# Nanobody mutants against Kurthia pyruvate kinase

Target, pyruvate kinase from Kurthia (possibly a single domain): MKAIVDRFELCLVVIELEDGTTQDIPRSQCPDEIEVGQAIDIAEDGTITIDEARTQTLQEEIDELADDLFEE

Starting nanobody, numbered sequentially along the chain: QVQLVESVGGLVQPGDSLRLSCAASGPGFDRSLMAWFRQVPGKEREFVSHIDLYGRTKYADSVEGRFTISRDSAKRTVYLQMNTLAPEDTAAYYCAAYELYRIGGELGVASTSWGQGTLVTVSS

Computed backbone of the complex, before any changes:
């Protein structure tokens, strides 16, 4: 299951799924280095890993959008 | 859609520092690209700085090295720390939120929200 980290609330990590819905995951189930905006993969057993390649792709898309918004 | 309220600005002297804040309410702050703009009366609004949802920042050349943008997800607030202010920094400062969304794999802007503006005056 693929998701993006939306925010942190107390001991929970709020994630956004591909369909736009959100779920709450205990912070203790996430890698220590997890941060807002990262792409993650959630295994059937609940194991959470950070998808660094997808995270980098998201960042590059943001860079392109920002260039369009603020470029003269 | 995100609603934005900027802090009170102020009157300062050249060389002074001032920190502006922009508090967001409503959903979508964490997926928004946040920015500061400024406008001198009679001139076009100009870009100052932006910060994306990953915390990566960019600045206009005229403020780079003096201004710092930051965001605090817990407080749903974006800040602009303005150091070494000069009379040419006098302007109305506006925060903006560009809420991002994805359609068919393409990233776009769902909505754009603006603060009411706050005046910063640096005496000459």
């Amino acid at each position: 299951m693929k998701a993006i980290v939306d925010r942190f609330e107390l001991c929970l990590v709020v994630i956004e799924l591909e369909d736009g819905t959100t779920q709450d995951i205990p912070r203790s189930q996430c890698p220590d280095e997890i941060e807002v905006g990262q792409a993650i993969d959630i295994a059937e057993d609940g194991t959470i890993t950070i998808d660094e390649a997808r995270t980098q792709t998201l960042q590059e898309e943001i860079d392109e959008l920002a260039d369009d918004l603020f470029e003269e | 859609q995100v609603q934005l309220v900027e802090s009170v600005g102020g009157l300062v002297q050249p060389g002074d520092s001032l920190r502006l804040s922009c508090a967001a309410s409503g959903p979508g702050f964490d997926r928004s690209l946040m920015a500061w703009f400024r406008q001198v009366p009679g001139k076009e609004r100009e870009f100052v700085s932006h910060i994306d949802l990953y915390g990566r920042t960019k600045y206009a050349d005229s403020v780079e090295g003096r201004f710092t943008i930051s965001r605090d997800s817990a407080k749903r607030t974006v800040y602009l720390q303005m150091n070494t202010l000069a009379p040419e920094d006098t302007a109305a400062y506006y925060c903006a939120a560009y809420e991002l969304y994805r359609i068919g794999g393409e990233l776009g802007v769902a909505s754009t929200s603006w603060g009411q503006g706050t005046l910063v005056t640096v005496s000459s």

All structures and binding effects here were computed, and none was measured.

## p.Leu33Ile and p.Arg102Leu

Putting p.Leu33Ile and p.Arg102Leu into the binder raised predicted affinity. In CDR1, Ile33 kept the contact with target Phe70 but lost Ala66. In CDR3, position 102 traded a salt bridge with target Glu61 for nonpolar contact with Ile4, a strand residue suited to a hydrophobic partner. Both mutations were carried forward.

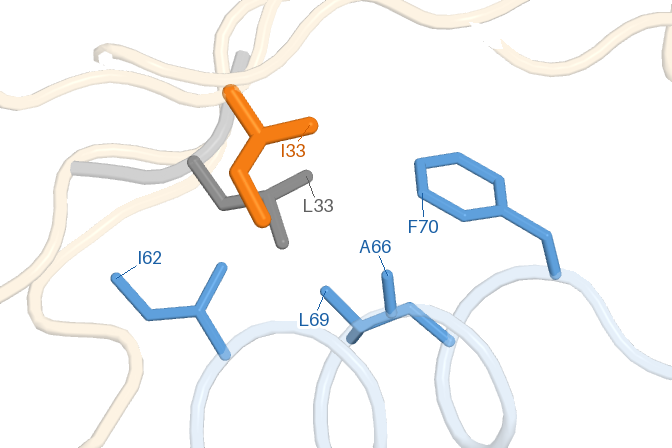
Binder p.Leu33Ile, with the old side chain gray, the new one orange, and target Ile62, Ala66, Leu69 and Phe70 blue. Throughout, dashed lines are the polar contacts of just the one model drawn; the discussion ignores those that don't recur across predictions.

## p.Ile33Leu and p.Glu106Val

The modelled interface after p.Ile33Leu and p.Glu106Val was plausibly as stable as before. Either side chain at 33 met target Phe70, and Val106 in CDR3 only grazed target Glu61, where glutamate had made no lasting contact. Leucine and isoleucine seemed interchangeable here, and neither mutation was kept.

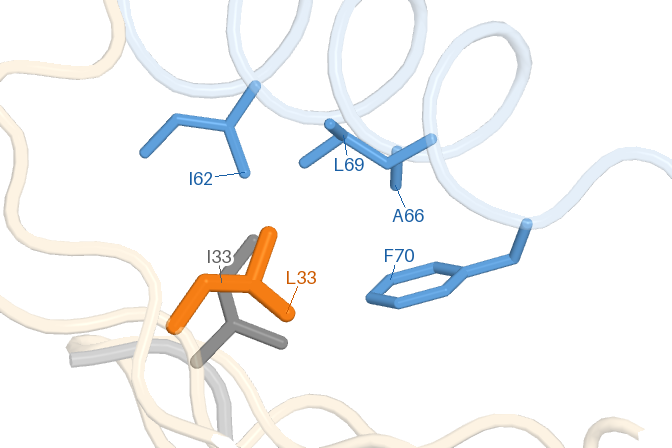
Binder p.Ile33Leu near target Ala66 and Phe70.

## p.Asp52Thr, p.Leu53Asn and p.Tyr101Arg

Together, p.Asp52Thr, p.Leu53Asn and p.Tyr101Arg raised predicted affinity greatly. In CDR2, Asp52 had sat near the target's Asp63; neutral Thr52 removed that possible repulsion and rested against Ile62. Asn53 gave up target Val36, while Arg101 in CDR3 brushed Glu16 and Gly20, where tyrosine had been unengaged. Binder Ile33 and His50 gained contact with target Ala66, although Tyr54 lost its hold on Gly37. No single mutation could be credited, and all three were carried forward.

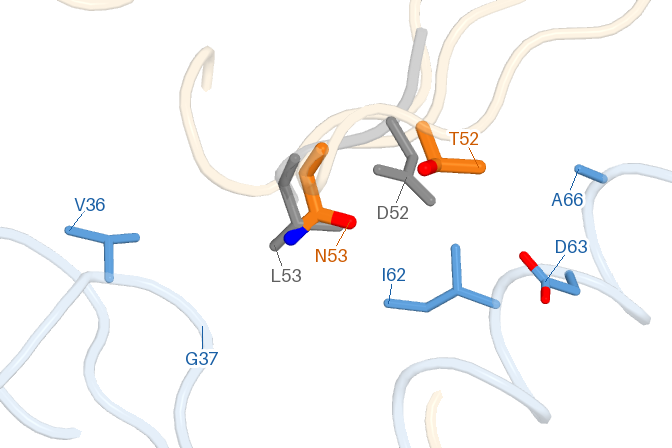
Binder p.Asp52Thr and p.Leu53Asn near target Val36, Ile62 and Asp63.

## p.Pro27Gln and p.Tyr54His

The p.Pro27Gln and p.Tyr54His mutant gained predicted affinity. Gln27 in CDR1 hydrogen-bonded to target Arg7, which proline's side chain could not do. His54 in CDR2 kept tyrosine's contact with target Gln59 and its hydrogen bond to Asp63, but lost Ile62 and the bond to the Gln59 backbone. This became the best design so far.

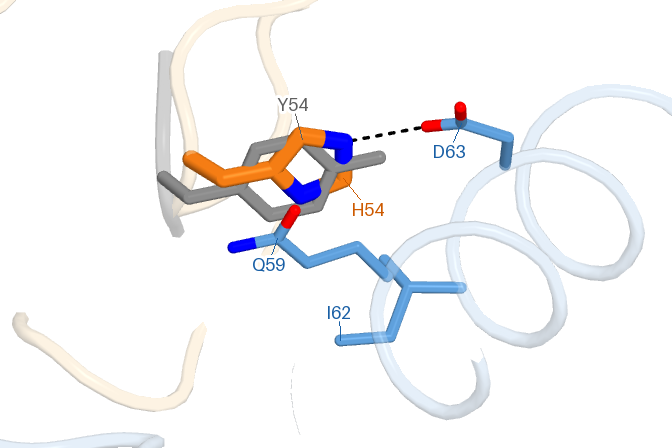
Binder p.Tyr54His near target Gln59, Ile62 and Asp63.

## p.His54Leu and p.Arg101Asn

Modelling p.His54Leu with p.Arg101Asn appeared to impair binding severely. Leu54 still touched target Gln59 but could not hydrogen-bond to Asp63. Arg101, by now in a salt bridge with target Asp6, gave way to an asparagine bonded to Glu16. Binder Arg56 also lost its salt bridge with target Asp67. The combined polar losses may have been responsible, and the mutant was dropped.

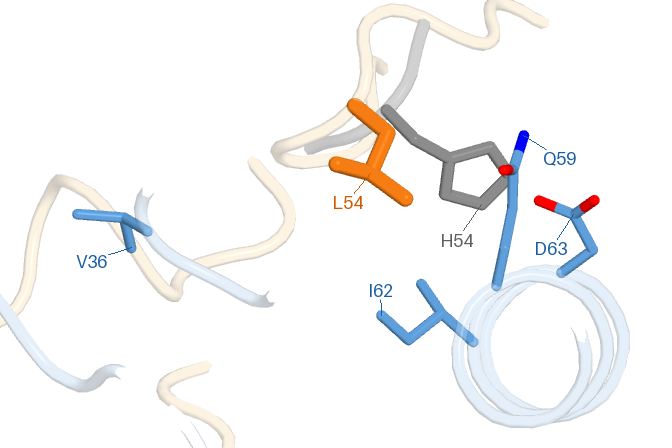
Binder p.His54Leu near target Gln59 and Asp63.

## p.Gln27Pro and p.Leu102Arg

Swapping in p.Gln27Pro and p.Leu102Arg left a much weaker predicted binder, which was set aside. Pro27 lost target Arg7. Leu102 had lain against target Ile4, Glu16 and Glu18, with a backbone hydrogen bond to Glu16; arginine abandoned these for Glu61, and binder Arg101 lost Asp6. The new salt bridge seemed a poor exchange for CDR3's hold on the strands.

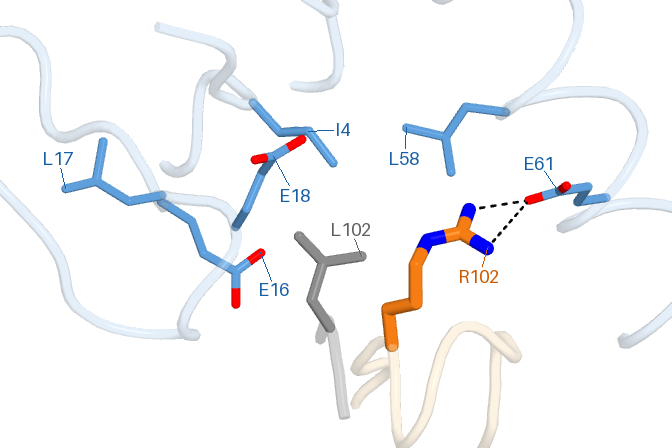
Binder p.Leu102Arg near target Ile4, Glu16, Glu18 and Glu61.

## p.Arg56Tyr, p.Leu100Ser and p.Gly105Asn

With p.Arg56Tyr, p.Leu100Ser and p.Gly105Asn in the binder, predicted affinity fell. In CDR2, Tyr56 offered a hydrogen bond to target Asp67 in place of arginine's salt bridges with Asp63 and Asp67. In CDR3, small, polar Ser100 largely lost leucine's contact with target Ile62 and Leu65, and Asn105 lost a faint touch on Glu18. Poorer charge pairing or poorer hydrophobic cover could explain the fall. None was retained.

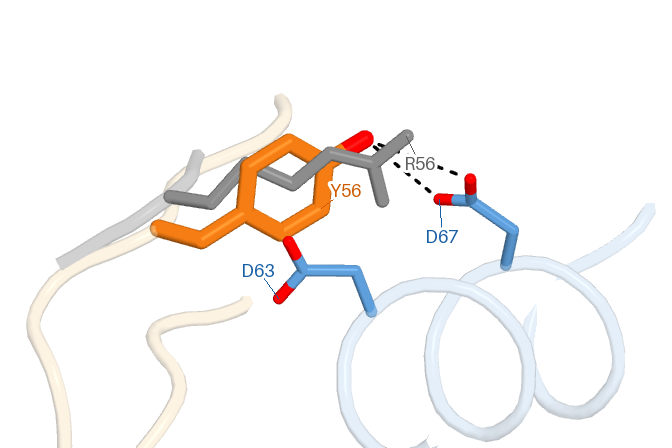
Binder p.Arg56Tyr near target Asp63 and Asp67.

## p.Arg101Lys and p.Leu107Val

After p.Arg101Lys and p.Leu107Val, the computed interface was plausibly as stable as that of the best design so far, which stayed in place. Lys101 lost the salt bridge with target Asp6 but also escaped the positive charge of Arg7, perhaps an even trade. Val107 in CDR3 kept target Ile62 and added Glu61.

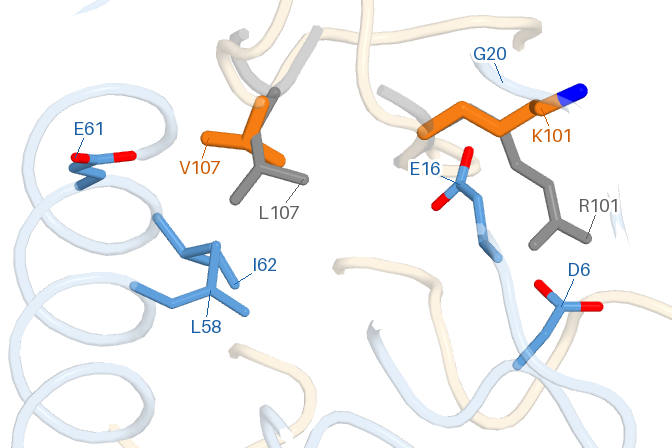
Binder p.Leu107Val and p.Arg101Lys near target Asp6, Glu16, Glu61 and Ile62.

## p.Gln27Pro, p.His54Tyr and p.Leu102Tyr

The effect of p.Gln27Pro, p.His54Tyr and p.Leu102Tyr was to lower predicted affinity. Tyr102 preserved leucine's contacts, reached target Leu17 and hydrogen-bonded to target Arg54. However, Pro27 lost target Arg7, and binder Tyr54 exchanged the Asp63 hydrogen bond for contact with Ile62. Those losses may have outweighed the additions, and the mutant was not kept.

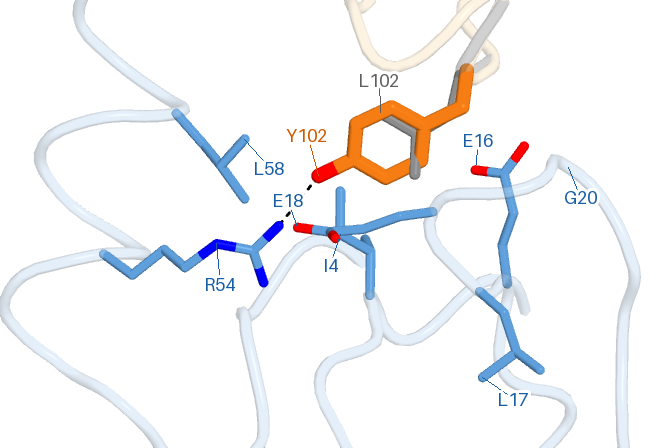
Binder p.Leu102Tyr near target Ile4, Glu16, Leu17 and Arg54.

## p.Tyr98Thr, p.Leu102Asp and p.Val109Ala

The mutant carrying p.Tyr98Thr, p.Leu102Asp and p.Val109Ala lost a great deal of predicted affinity and was discarded. In CDR3, Thr98 and Ala109 still reached target Leu69, but Tyr98's contact with Phe70 was gone. Asp102 kept target Ile4 and the backbone bond to Glu16, yet lost its other contacts with Glu16 and Glu18, whose negative charges probably disfavored it. Binder Arg101 also lost target Asp6.

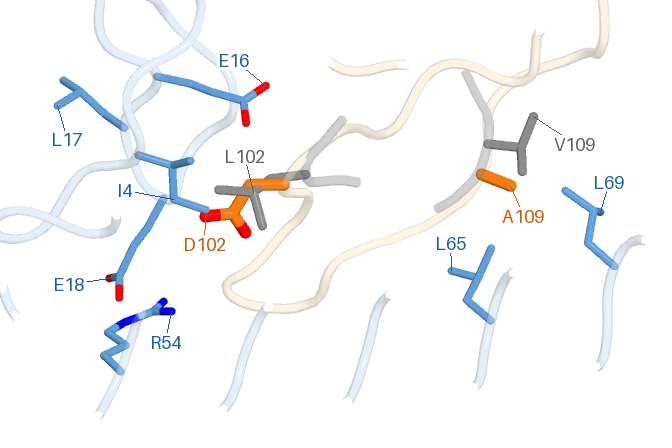
Binder p.Leu102Asp and p.Val109Ala near target Ile4, Glu16, Glu18 and Leu69.

## p.Arg31Asn and p.Val109Thr

In the model, p.Arg31Asn with p.Val109Thr appeared to weaken binding sharply. Arg31 in CDR1 had bridged target Asp6 and Glu16 and leaned on Val36; neutral asparagine managed only a hydrogen bond to the Asp6 backbone. Polar Thr109 loosened the contact with target Leu69. Binder Arg101 and Leu102 also lost their bonds to the strands, suggesting a wider disturbance. Neither mutation was kept.

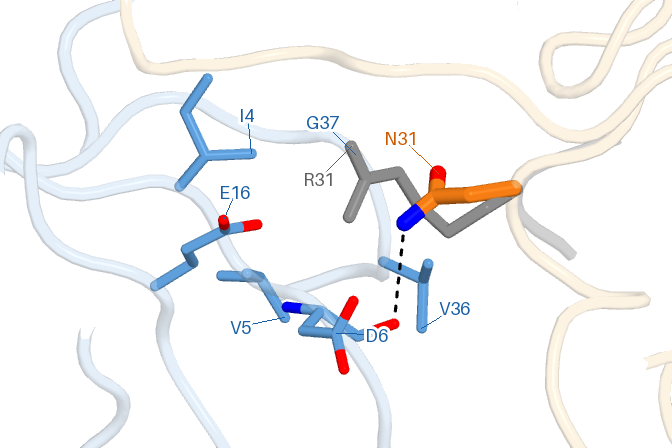
Binder p.Arg31Asn near target Asp6, Glu16 and Val36.

## p.Thr52Asp and p.His54Tyr

Swapping in p.Thr52Asp and p.His54Tyr left an about equally good predicted binder, so the best design so far stood. Asp52 met target Ile62 as threonine had. Tyr54 gave up target Asp63 but hydrogen-bonded to the Gly37 backbone and spread over Thr55, Gln59 and Ile62. CDR2 apparently had an alternative arrangement, so neither Thr52 nor His54's hydrogen bond looked indispensable.

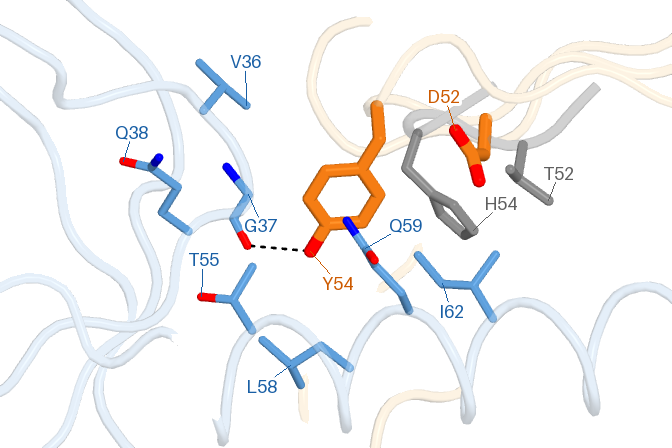
Binder p.His54Tyr and p.Thr52Asp near target Gly37, Thr55, Gln59 and Ile62.

## p.Ile33Tyr and p.Gly108Glu

When p.Ile33Tyr and p.Gly108Glu went into the binder, predicted affinity fell steeply, and the complex could not be modelled reliably. Ile33 had fitted among target Ile62, Ala66 and Phe70, and Gly108 in CDR3 had skimmed Leu65. Crowding by the ring or a charge beside the hydrophobic helix face was possible, but there were no dependable contacts to judge by. Both were dropped.

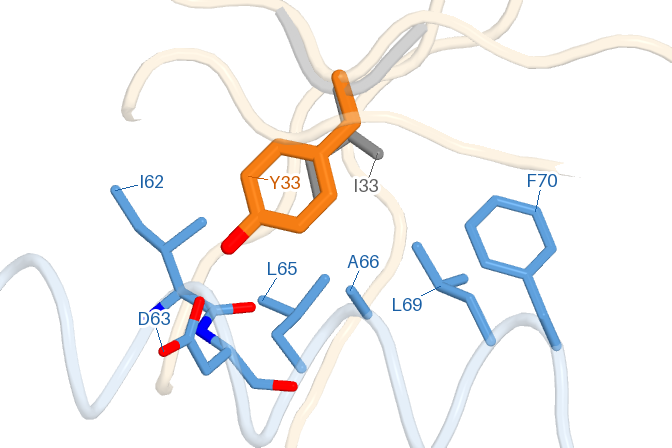
Binder p.Ile33Tyr, laid onto the earlier design's pose, near target Ile62, Ala66 and Phe70.

## p.Arg31Gly and p.Arg101Lys

The predicted interface after p.Arg31Gly and p.Arg101Lys was plausibly far less stable, and the mutant was set aside. Gly31 lost the salt bridges with target Asp6 and Glu16, and Lys101 also let go of Asp6. Since Lys101 had been tolerated alongside Val107, suspicion fell mainly on position 31, although the two losses may have compounded.

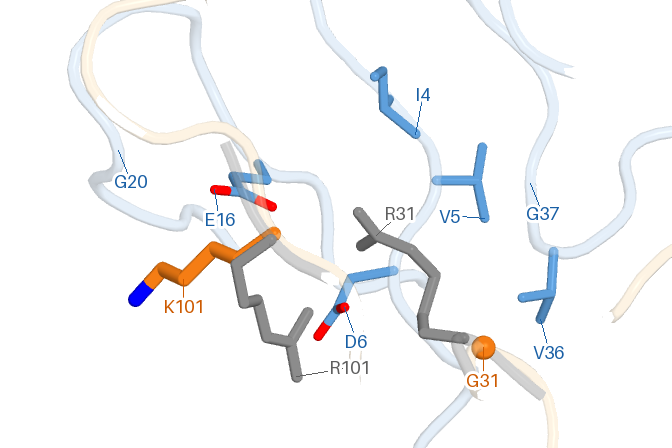
Binder p.Arg31Gly and p.Arg101Lys near target Asp6, Glu16 and Val36.

## p.Gln27Pro, p.His54Arg and p.Arg101Pro

Combined, p.Gln27Pro, p.His54Arg and p.Arg101Pro lowered predicted affinity greatly. Pro27 scarcely reached target Arg7. Binder Arg54, despite its charge, hydrogen-bonded to target Gln59 instead of Asp63. Pro101 lost target Asp6 and may have constrained CDR3. Binder Ile33 and Thr52 also came away from target Phe70 and Ile62, respectively. None was carried forward.

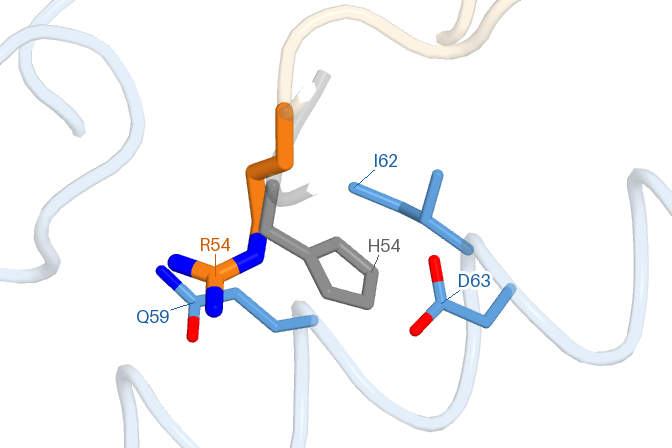
Binder p.His54Arg near target Gln59 and Asp63.

## p.Tyr98Asp and p.Leu107Val

The p.Tyr98Asp and p.Leu107Val mutant lost predicted affinity and was not kept. Asp98 still touched target Leu69 but no longer Phe70, replacing an aromatic ring with a charge beside hydrophobic residues. Val107 met target Glu61 and Ile62, just as when it had been tolerated, making position 98 the likelier cause.

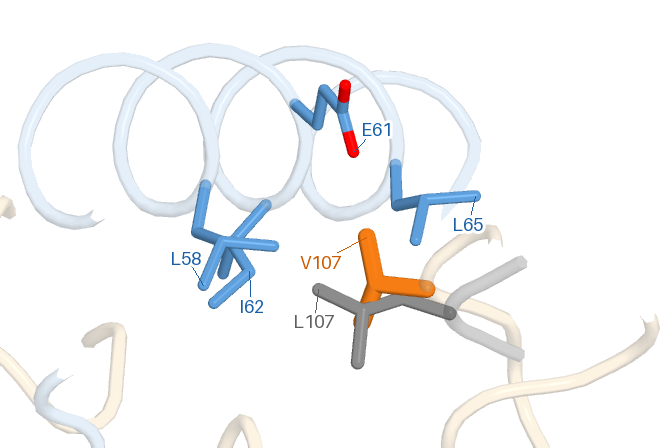
Binder p.Leu107Val near target Glu61 and Ile62.

## p.Arg31Lys and p.Thr52Tyr

Modelled together, p.Arg31Lys and p.Thr52Tyr appeared to impair binding heavily. Lys31 kept the salt bridge with target Asp6 but lost Glu16 and Val36. Bulky Tyr52 still met target Ile62, but the binder sat differently, parting Gln27 from target Arg7 and His54 from target Gln59. Either mutation could have moved it, and both were dropped.

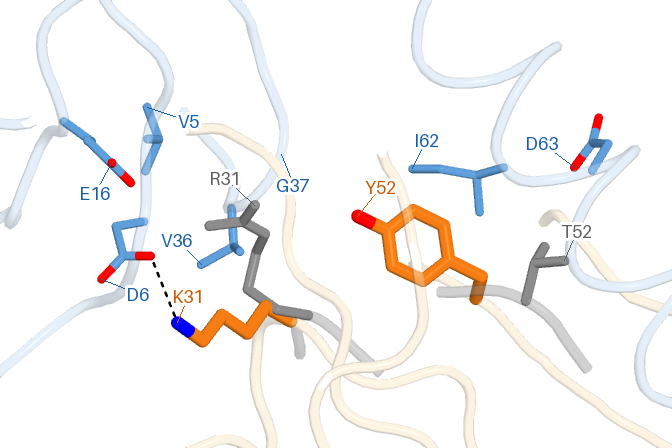
Binder p.Arg31Lys and p.Thr52Tyr near target Asp6, Glu16 and Ile62.

## p.Tyr98His, p.Leu100Phe and p.Leu102Arg

Swapping in p.Tyr98His, p.Leu100Phe and p.Leu102Arg gave a much weaker predicted binder, which was discarded. His98 retained target Leu69 and Phe70, while Phe100 kept Ile62 but lost Leu65. Arg102 again left the target's strands for Glu61, and binder Arg101 again lost Asp6. The repetition implicated Arg102 without isolating it.

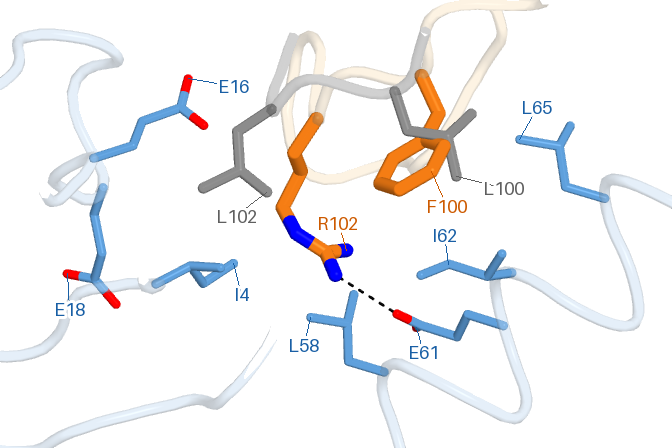
Binder p.Leu102Arg and p.Leu100Phe near target Ile4, Glu16, Glu61 and Leu65.

## The overall best design

The best design was the one completed by p.Pro27Gln and p.Tyr54His, which also carried p.Leu33Ile, p.Asp52Thr, p.Leu53Asn, p.Tyr101Arg and p.Arg102Leu. Its predicted binding was far better than the starting nanobody's, and its interface was modelled with confidence.

Final sequence: QVQLVESVGGLVQPGDSLRLSCAASGQGFDRSIMAWFRQVPGKEREFVSHITNHGRTKYADSVEGRFTISRDSAKRTVYLQMNTLAPEDTAAYYCAAYELRLIGGELGVASTSWGQGTLVTVSS

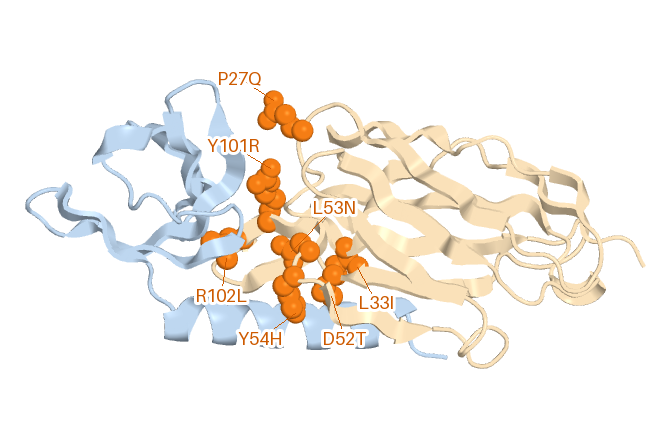
The whole final complex, with the target pale blue, the binder pale orange and side chains that differ from the start as orange spheres.

## What the predictions favored

On the target's helix, the predictions favored hydrophobic cover of Ile62, Leu65, Ala66, Leu69 and Phe70. The binder supplied it with isoleucine or leucine at 33, a ring at 98, and aliphatic residues at 100, 107 and 109. Binder Ala35, Phe37, Phe47 and His50 also surrounded target Phe70 but were never varied. Along the helix's acidic edge, binder Arg56 paired with target Asp63 and Asp67, and Lys58 with Asp67. A small residue at 52 with histidine or tyrosine at 54 suited the rest of CDR2.

On the target's strands, the predictions favored binder Arg31 against Asp6 and Glu16, Gln27 against Arg7, and Leu102 against Ile4 with its backbone bonded to Glu16. Position 101 appeared to accept arginine or lysine.

Mutants fared worse when they replaced binder Arg31 or Arg56, restored Pro27, put either charge at 102, put tyrosine at 33 or 52, or made 98, 100 or 109 small and polar. Every mutant combined mutations, so these remained inferences about each position.